# Shaping a nanobody against a Bacillus taeanensis HPr domain

A phenylalanine is the lone aromatic residue in a largely helical patch of the HPr domain-containing protein from Bacillus taeanensis. Around it lie methionines, other greasy side chains and several polar or charged groups. The binder is a nanobody, and both chains are numbered sequentially, without an antibody numbering scheme.

Target: MVYPKFKEEIKMKLEKHFVISEGFYTNRVFDFITLSKSVTSTITFYKDNMKANGKDMVRMMSLFLIVKKGDLISITAEGPNADAVLEEIITL

Starting nanobody: QVQLVESGGGLVQPGGRLRLSCAASGFTSSIVFMQWYRQSPGTERELVAAIMIDDGSTDYGDSVKGRFTISRDNAKTTVYLEMNSLKPEDTATYYCSALTREPLYWGRGTQVTVSS

Co-folded model of the target and the binder:
């Protein structure tokens, strides 16, 4: 196993999707913002024609104010630990 | 009981200034975000400004960036919206809201009118 000095410096862009479930509450947007602010990766949320940087509190709240059960949310992450960050977001 | 009370609205000339206040009381859960949004008749709600209570970080809607400032008073659980260089298009009812780990809470709003 090669020790991953290069991996720590490589920026990655990954994408995942989730569908809004019956258990979704608007206050979960707070957890998305908090996580986005806690990492160095760039996290972007998409719904229909709208997008929001996860660190942008106003854009994030605007995107999630009208979310309902069944809506598809797409998320991209770019930067270090992008894979782990996306997995954590999906489990929120 | 939980309350959010907005104040400080009024009539002001273009280019003028106003300071809105939102006082929170009765909350049993910690407030995490407080934010201002606005709505004019016949339009959708527009998020104006938000502040994360713990670290004080802020963000603004594009139409007000550079002109409005949100701030907080941690000792009293009050947030403020300083509005400078006001324009007729800033005319709206301004509402504050507070996000906890439970439901989102809304105030009743305060009117801001910008006209000569």
């Amino acid at each position: 196993m090669v020790y991953p000095k290069f991996k720590e410096e490589i920026k990655m862009k990954l994408e995942k999707h989730f569908v809004i479930s019956e258990g979704f509450y608007t206050n979960r947007v707070f957890d998305f913002i908090t996580l986005s602010k806690s990492v160095t990766s760039t996290i972007t949320f998409y719904k229909d024609n709208m997008k929001a940087n996860g660190k942008d509190m106003v854009r994030m709240m605007s995107l999630f104010l009208i979310v309902k059960k069944g809506d598809l949310i797409s998320i991209t992450a770019e930067g270090p630990n992008a894979d782990a960050v996306l997995e954590e977001i999906i489990t929120l | 009981q939980v309350q959010l009370v907005e104040s400080g609205g009024g009539l002001v000339q273009p280019g003028g200034r106003l300071r809105l206040s939102c006082a929170a009381s009765g909350f049993t859960s910690s407030i995490v975000f407080m934010q201002w949004y606005r709505q004019s008749p016949g339009t959708e709600r527009e998020l104006v400004a938000a502040i994360m209570i713990d670290d004080g970080s802020t963000d603004y809607g594009d139409s007000v960036k550079g002109r409005f400032t949100i701030s907080r008073d941690n000792a009293k659980t009050t947030v403020y919206l300083e509005m400078n260089s006001l324009k007729p298009e800033d005319t709206a009812t301004y509402y504050c809201s507070a996000l906890t780990r439970e439901p989102l809470y809304w105030g009743r709003g305060t009117q801001v009118t910008v006209s000569s």

All structures and binding effects here are computed estimates that only experiments could confirm. Mutations are always in the binder, and each candidate is compared with the template, the best design so far.

## 1. A50W

The starting template has no reliable pose, so A50 in CDR2 has no assignable contacts. The A50W variant is predicted to be less able to bind. Tryptophan adds bulk without settling the pose, leaving no contacts to explain the decline.

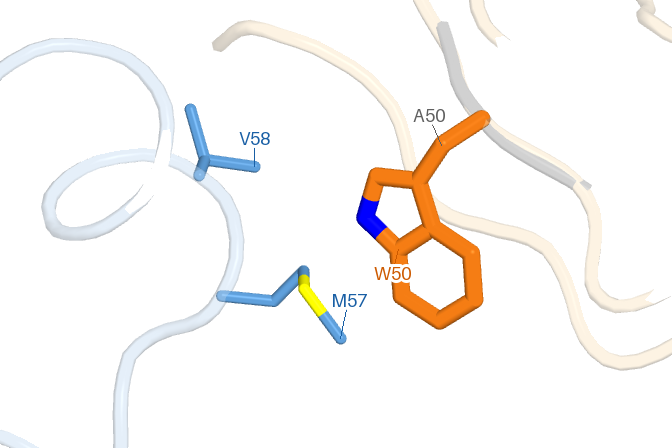
A50W near target M57 and V58, with the old binder overlaid on the new pose, the old side chain gray, the new one orange and target residues blue. The close-ups each come from a single predicted structure, whose polar contacts are dashed; the text counts only contacts that most of the models share.

## 2. A50S

The same alanine gains a hydroxyl. With A50S, the modelled binder grips the target worse. The pose remains uncertain, and so does the cause.

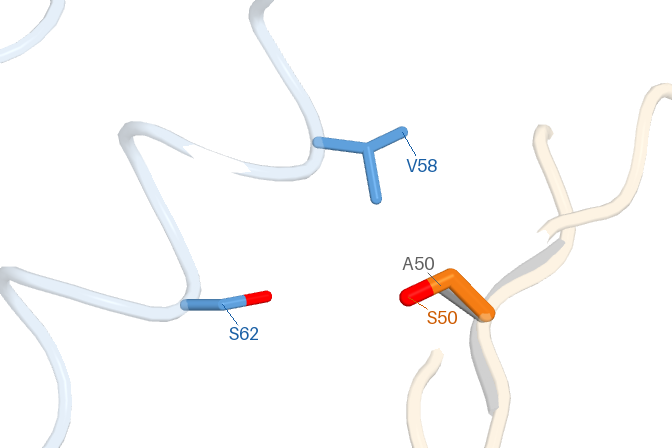
A50S, overlaid near target V58 and S62.

## 3. M52D/D59Y

These CDR2 residues also lack defined partners. Computationally, M52D/D59Y compares unfavorably with the template in binding. No dependable pose emerges, and the two effects cannot be separated.

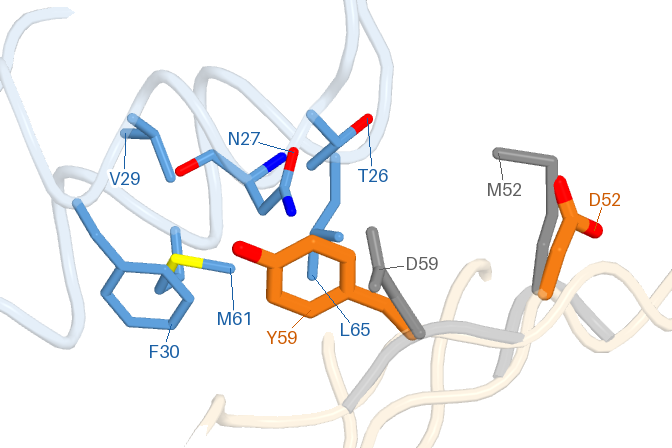
M52D/D59Y, overlaid near target T26, N27, V29, F30, M61 and L65.

## 4. V32L/A50V/E102R

One residue changes in each CDR, none with established contacts. Were the binder to take on V32L/A50V/E102R, the predicted result would be a large improvement in binding.

A defined pose now appears. Binder L32 rests against target F30, the site's phenylalanine, binder V50 meets target M57, and binder R102 grazes target N27. The two enlarged hydrophobic side chains plausibly fill out a greasy interface, although this candidate cannot apportion credit. It becomes the template.

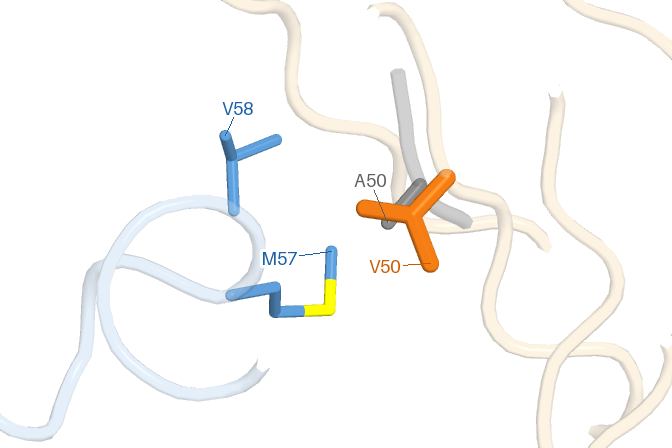
A50V beside target M57 and V58.

## 5. D59R

Binder D59 lies against target M57 and V58 and hydrogen-bonds to their backbone, but sits near the like charge of target D56. D59R greatly weakens predicted binding, and the pose becomes unreliable. Despite its complementary charge, arginine may be too long here, and it cannot accept those hydrogen bonds.

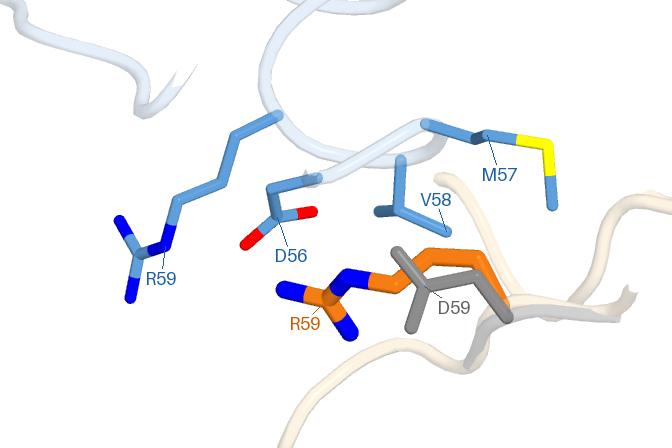
D59R, overlaid near target D56, M57, V58 and R59.

## 6. F33V/S57G/D59G

Binder F33 nestles among target F30, I33, M57 and M61. Binder S57 hydrogen-bonds to target K37, and binder D59 to the target backbone. In the presence of F33V/S57G/D59G, modelled binding appears sharply diminished. The pose is lost, probably because the hydrophobic center shrinks while two polar side chains disappear.

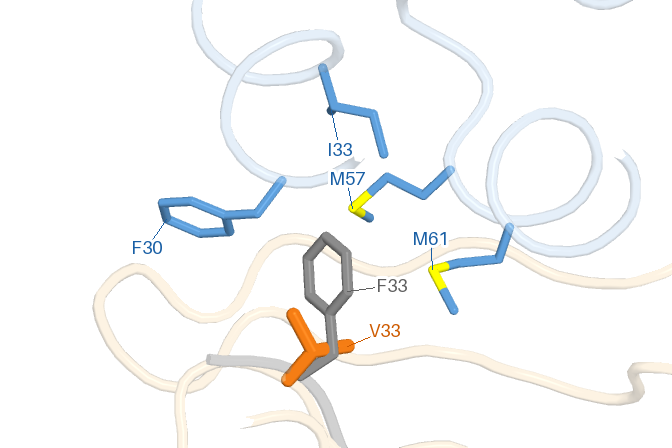
F33V, overlaid near target F30, I33, M57 and M61.

## 7. D59S

Serine replaces the binder aspartate next to target D56, M57 and V58. The D59S variant is predicted to be about as able to bind as the template, which stays unchanged.

Binder S59 still touches target M57 and V58, keeps the backbone bond to V58 and adds a hydrogen bond to target D56. Relief of charge repulsion may offset the lost backbone bond to target M57.

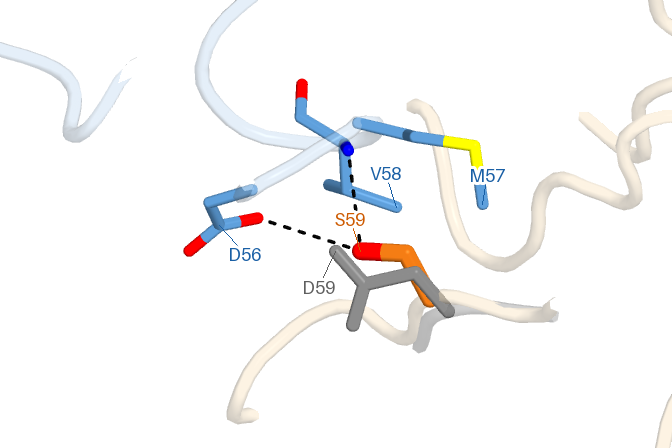
D59S beside target D56, M57 and V58.

## 8. L32V

Binder L32, which leans on target F30, reverts to valine. With L32V, the modelled binder grips far worse and has no settled pose. This isolates one part of candidate 4: the template depends on that leucine, perhaps for its reach or shape.

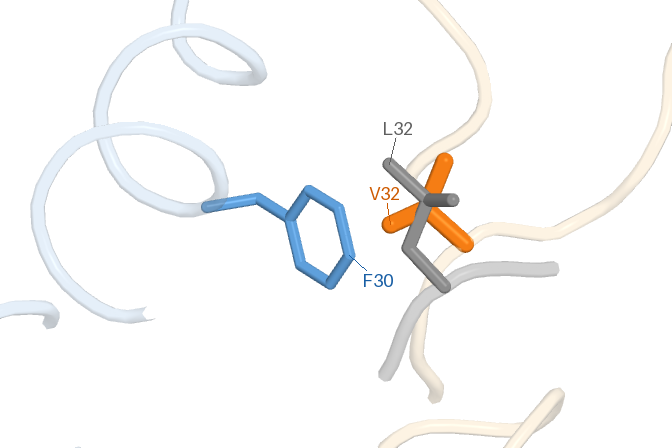
L32V beside target F30.

## 9. L32A/M52L/L99F

Binder L32 touches target F30, binder M52 spans target F30 and M57, and binder L99 in CDR3 meets target T26 and N27. Computationally, L32A/M52L/L99F binds much less favorably than the template, with no trustworthy pose. Shortening residue 32 could suffice, given candidate 8, so little can be concluded about the other mutations.

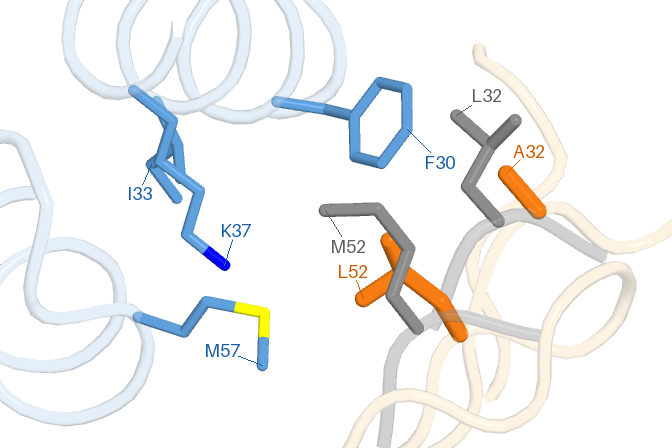
L32A and M52L beside target F30, I33, K37 and M57.

## 10. D59W

The binder aspartate bonded to the backbone of target M57 and V58 becomes tryptophan. Were the binder to adopt D59W, a large loss of binding would be expected. No stable placement remains. Together with arginine and serine, this suggests room only for a small side chain, probably a polar one.

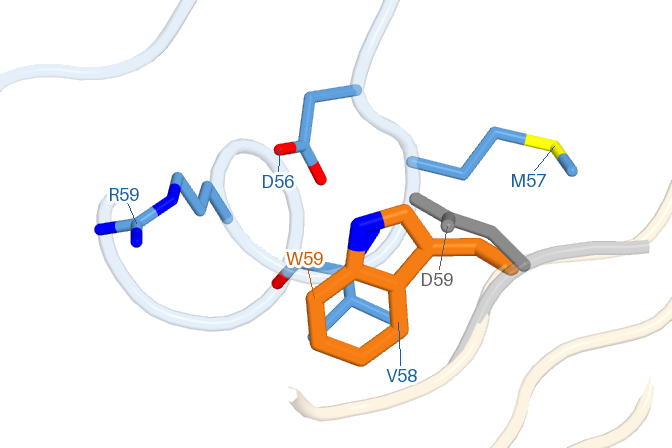
D59W, overlaid near target D56, M57, V58 and R59.

## 11. L32I

The binder leucine against target F30 becomes its isomer. L32I severely weakens predicted binding and leaves the pose undefined. Size and hydrophobicity hardly change, so shape is the likely issue. Isoleucine, like valine, branches next to the backbone, which may disturb CDR1 or its fit against the ring.

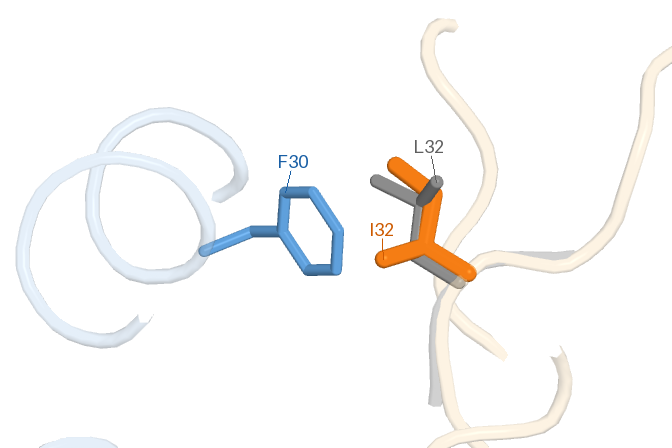
L32I, overlaid near target F30.

## 12. F33Y/V50L/L99W

Binder F33 sits among target F30, I33, M57 and M61, binder V50 touches target M57, and binder L99 touches target T26 and N27. In the presence of F33Y/V50L/L99W, computed binding appears greatly diminished, without a convincing pose. All three side chains grow, so crowding is plausible, as is the cost of burying tyrosine's hydroxyl.

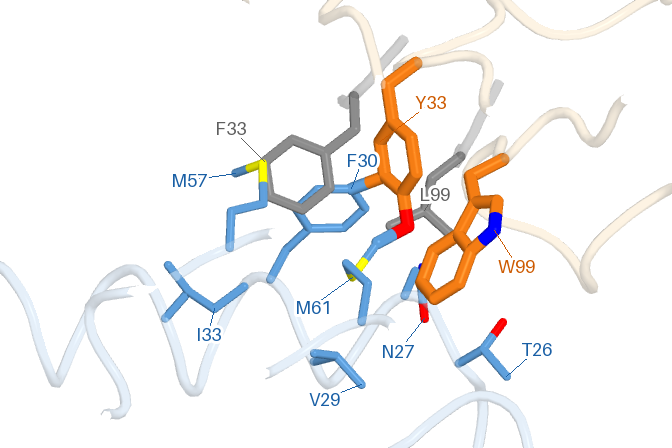
F33Y and L99W beside target T26, N27, V29, F30, I33, M57 and M61.

## 13. D54N/T58S/L104Y

Binder D54, T58 and L104 only brush target F30, M57 and L65, respectively. The D54N/T58S/L104Y variant is predicted to be less able to bind.

Binder N54 and S58 remain marginal, while binder Y104 makes fuller contact with target L65. However, binder S57 loses its hydrogen bond to target K37. A shift in CDR2 may cost more than the added packing returns.

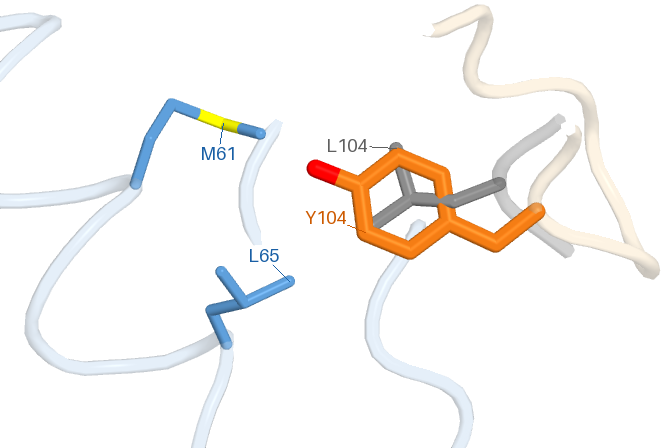
L104Y beside target M61 and L65.

## 14. L32V/F33L/D54S

Binder L32 and F33 both press on target F30, with F33 also reaching target I33, M57 and M61. Binder D54 is peripheral. With L32V/F33L/D54S, the modelled grip is far worse and the pose unresolved. L32V does this alone, so its companions cannot be judged.

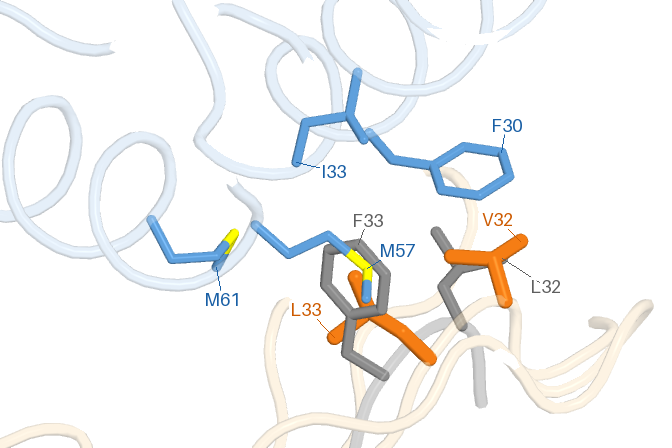
L32V and F33L beside target F30, I33, M57 and M61.

## 15. P103S

Binder P103 in CDR3 has no persistent target contact. Computationally, P103S binds more favorably than the template and replaces it. Serine makes no lasting contact either, so contacts do not explain the gain. Removing proline's backbone constraint may let the loop settle better.

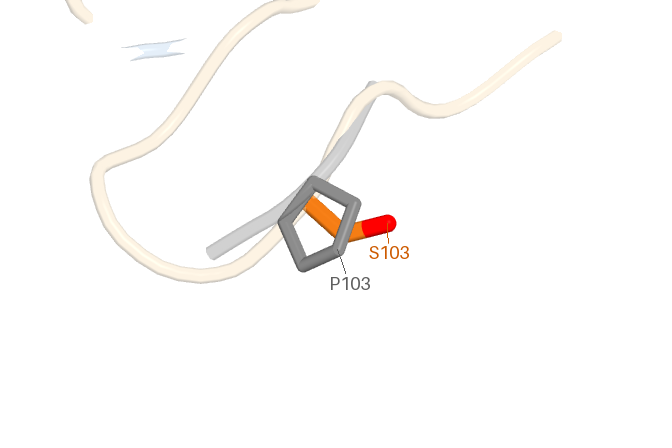
P103S, with no target residue close enough to draw.

## 16. L32V/D54S

In this template, binder L32 still meets target F30, while binder D54 has no consistent partner. Were the binder to carry L32V/D54S, the expected result would be a large loss of binding.

Binder V32 does touch target F30, and binder S54 remains unengaged. Elsewhere, the bond from binder S57 to target K37 and the contact of binder L99 with target N27 disappear. Merely reaching the ring seems insufficient, and leucine may help position the whole interface.

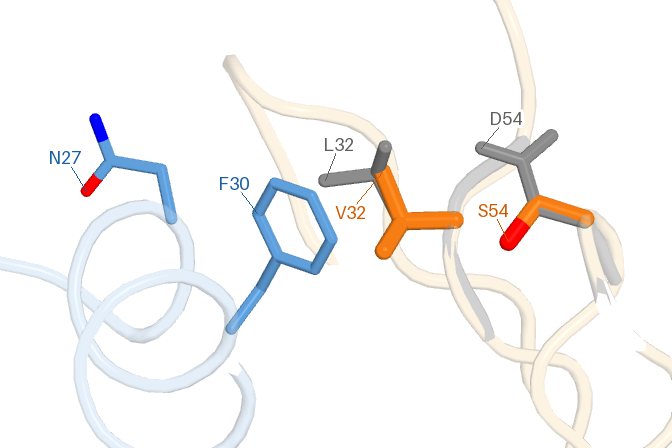
L32V/D54S beside target N27 and F30.

## 17. D54S/D59S

Binder D54 makes no regular contact, and binder D59 bonds to the target backbone near the negative charge of target D56. D54S/D59S improves predicted binding and is carried forward.

Binder S59 hydrogen-bonds to target D56 and the V58 backbone while resting on target M57 and V58. Binder S54 stays free, and binder L99 loses contact with target T26. Reduced repulsion may help, but D59S alone was roughly neutral on an earlier template and D54S is never tested alone, so the gain belongs to the pair.

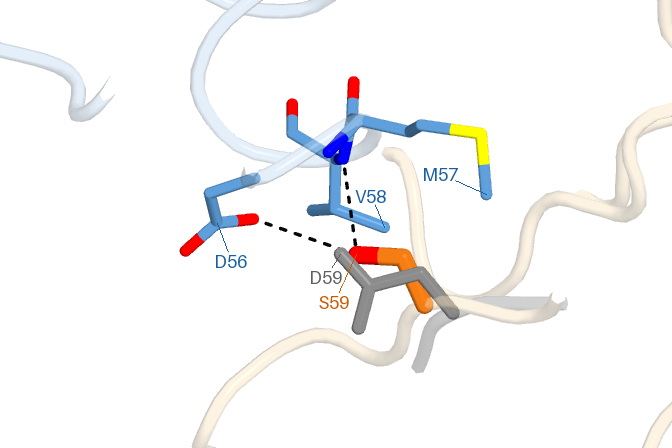
D59S beside target D56, M57 and V58.

## What the predictions favor

The best design carries V32L/A50V/D54S/D59S/E102R/P103S. It is predicted to bind far better than the start, with moderate confidence in the interface.

Final nanobody: QVQLVESGGGLVQPGGRLRLSCAASGFTSSILFMQWYRQSPGTERELVAVIMISDGSTSYGDSVKGRFTISRDNAKTTVYLEMNSLKPEDTATYYCSALTRRSLYWGRGTQVTVSS

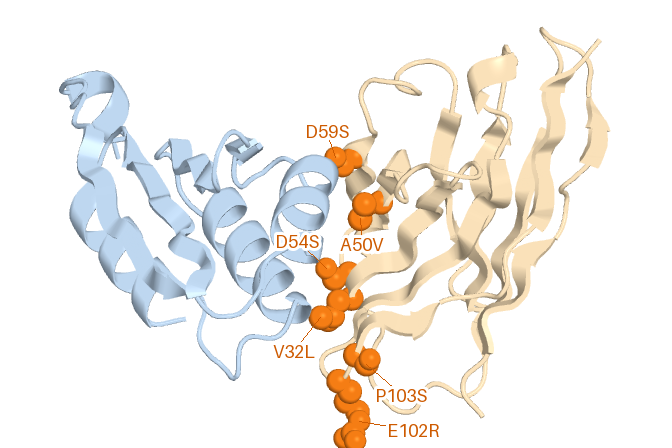
The final complex, with the target pale blue, the binder pale orange and side chains that differ from the start as orange spheres.

The predictions favor a closely fitted hydrophobic center. Binder L32, F33 and M52 gather around target F30, with F33 extending to target I33, M57 and M61. Binder V50 covers target M57 and V58, while framework L47 meets target V58 and M61, and framework Y37 meets target L65. Leucine at binder position 32 is the best-supported requirement. The aromatic ring at 33 and the modest hydrophobe at 50 look suitable, but their roles in this pose are tested only in combinations.

The rim calls for polar partners. Binder D55, D62 and R101 form salt bridges with target K37, R59 and D31, respectively. Binder S57 hydrogen-bonds to target K37, and binder L99 and the R101 backbone engage target N27. Binder position 59 suits a small hydrogen-bonding residue, either serine or aspartate, and serine is favored over proline at binder position 103.

The models argue against valine or isoleucine at binder position 32, against bulky residues at 59, and against combinations that shrink or enlarge several of the binder's contact residues at once.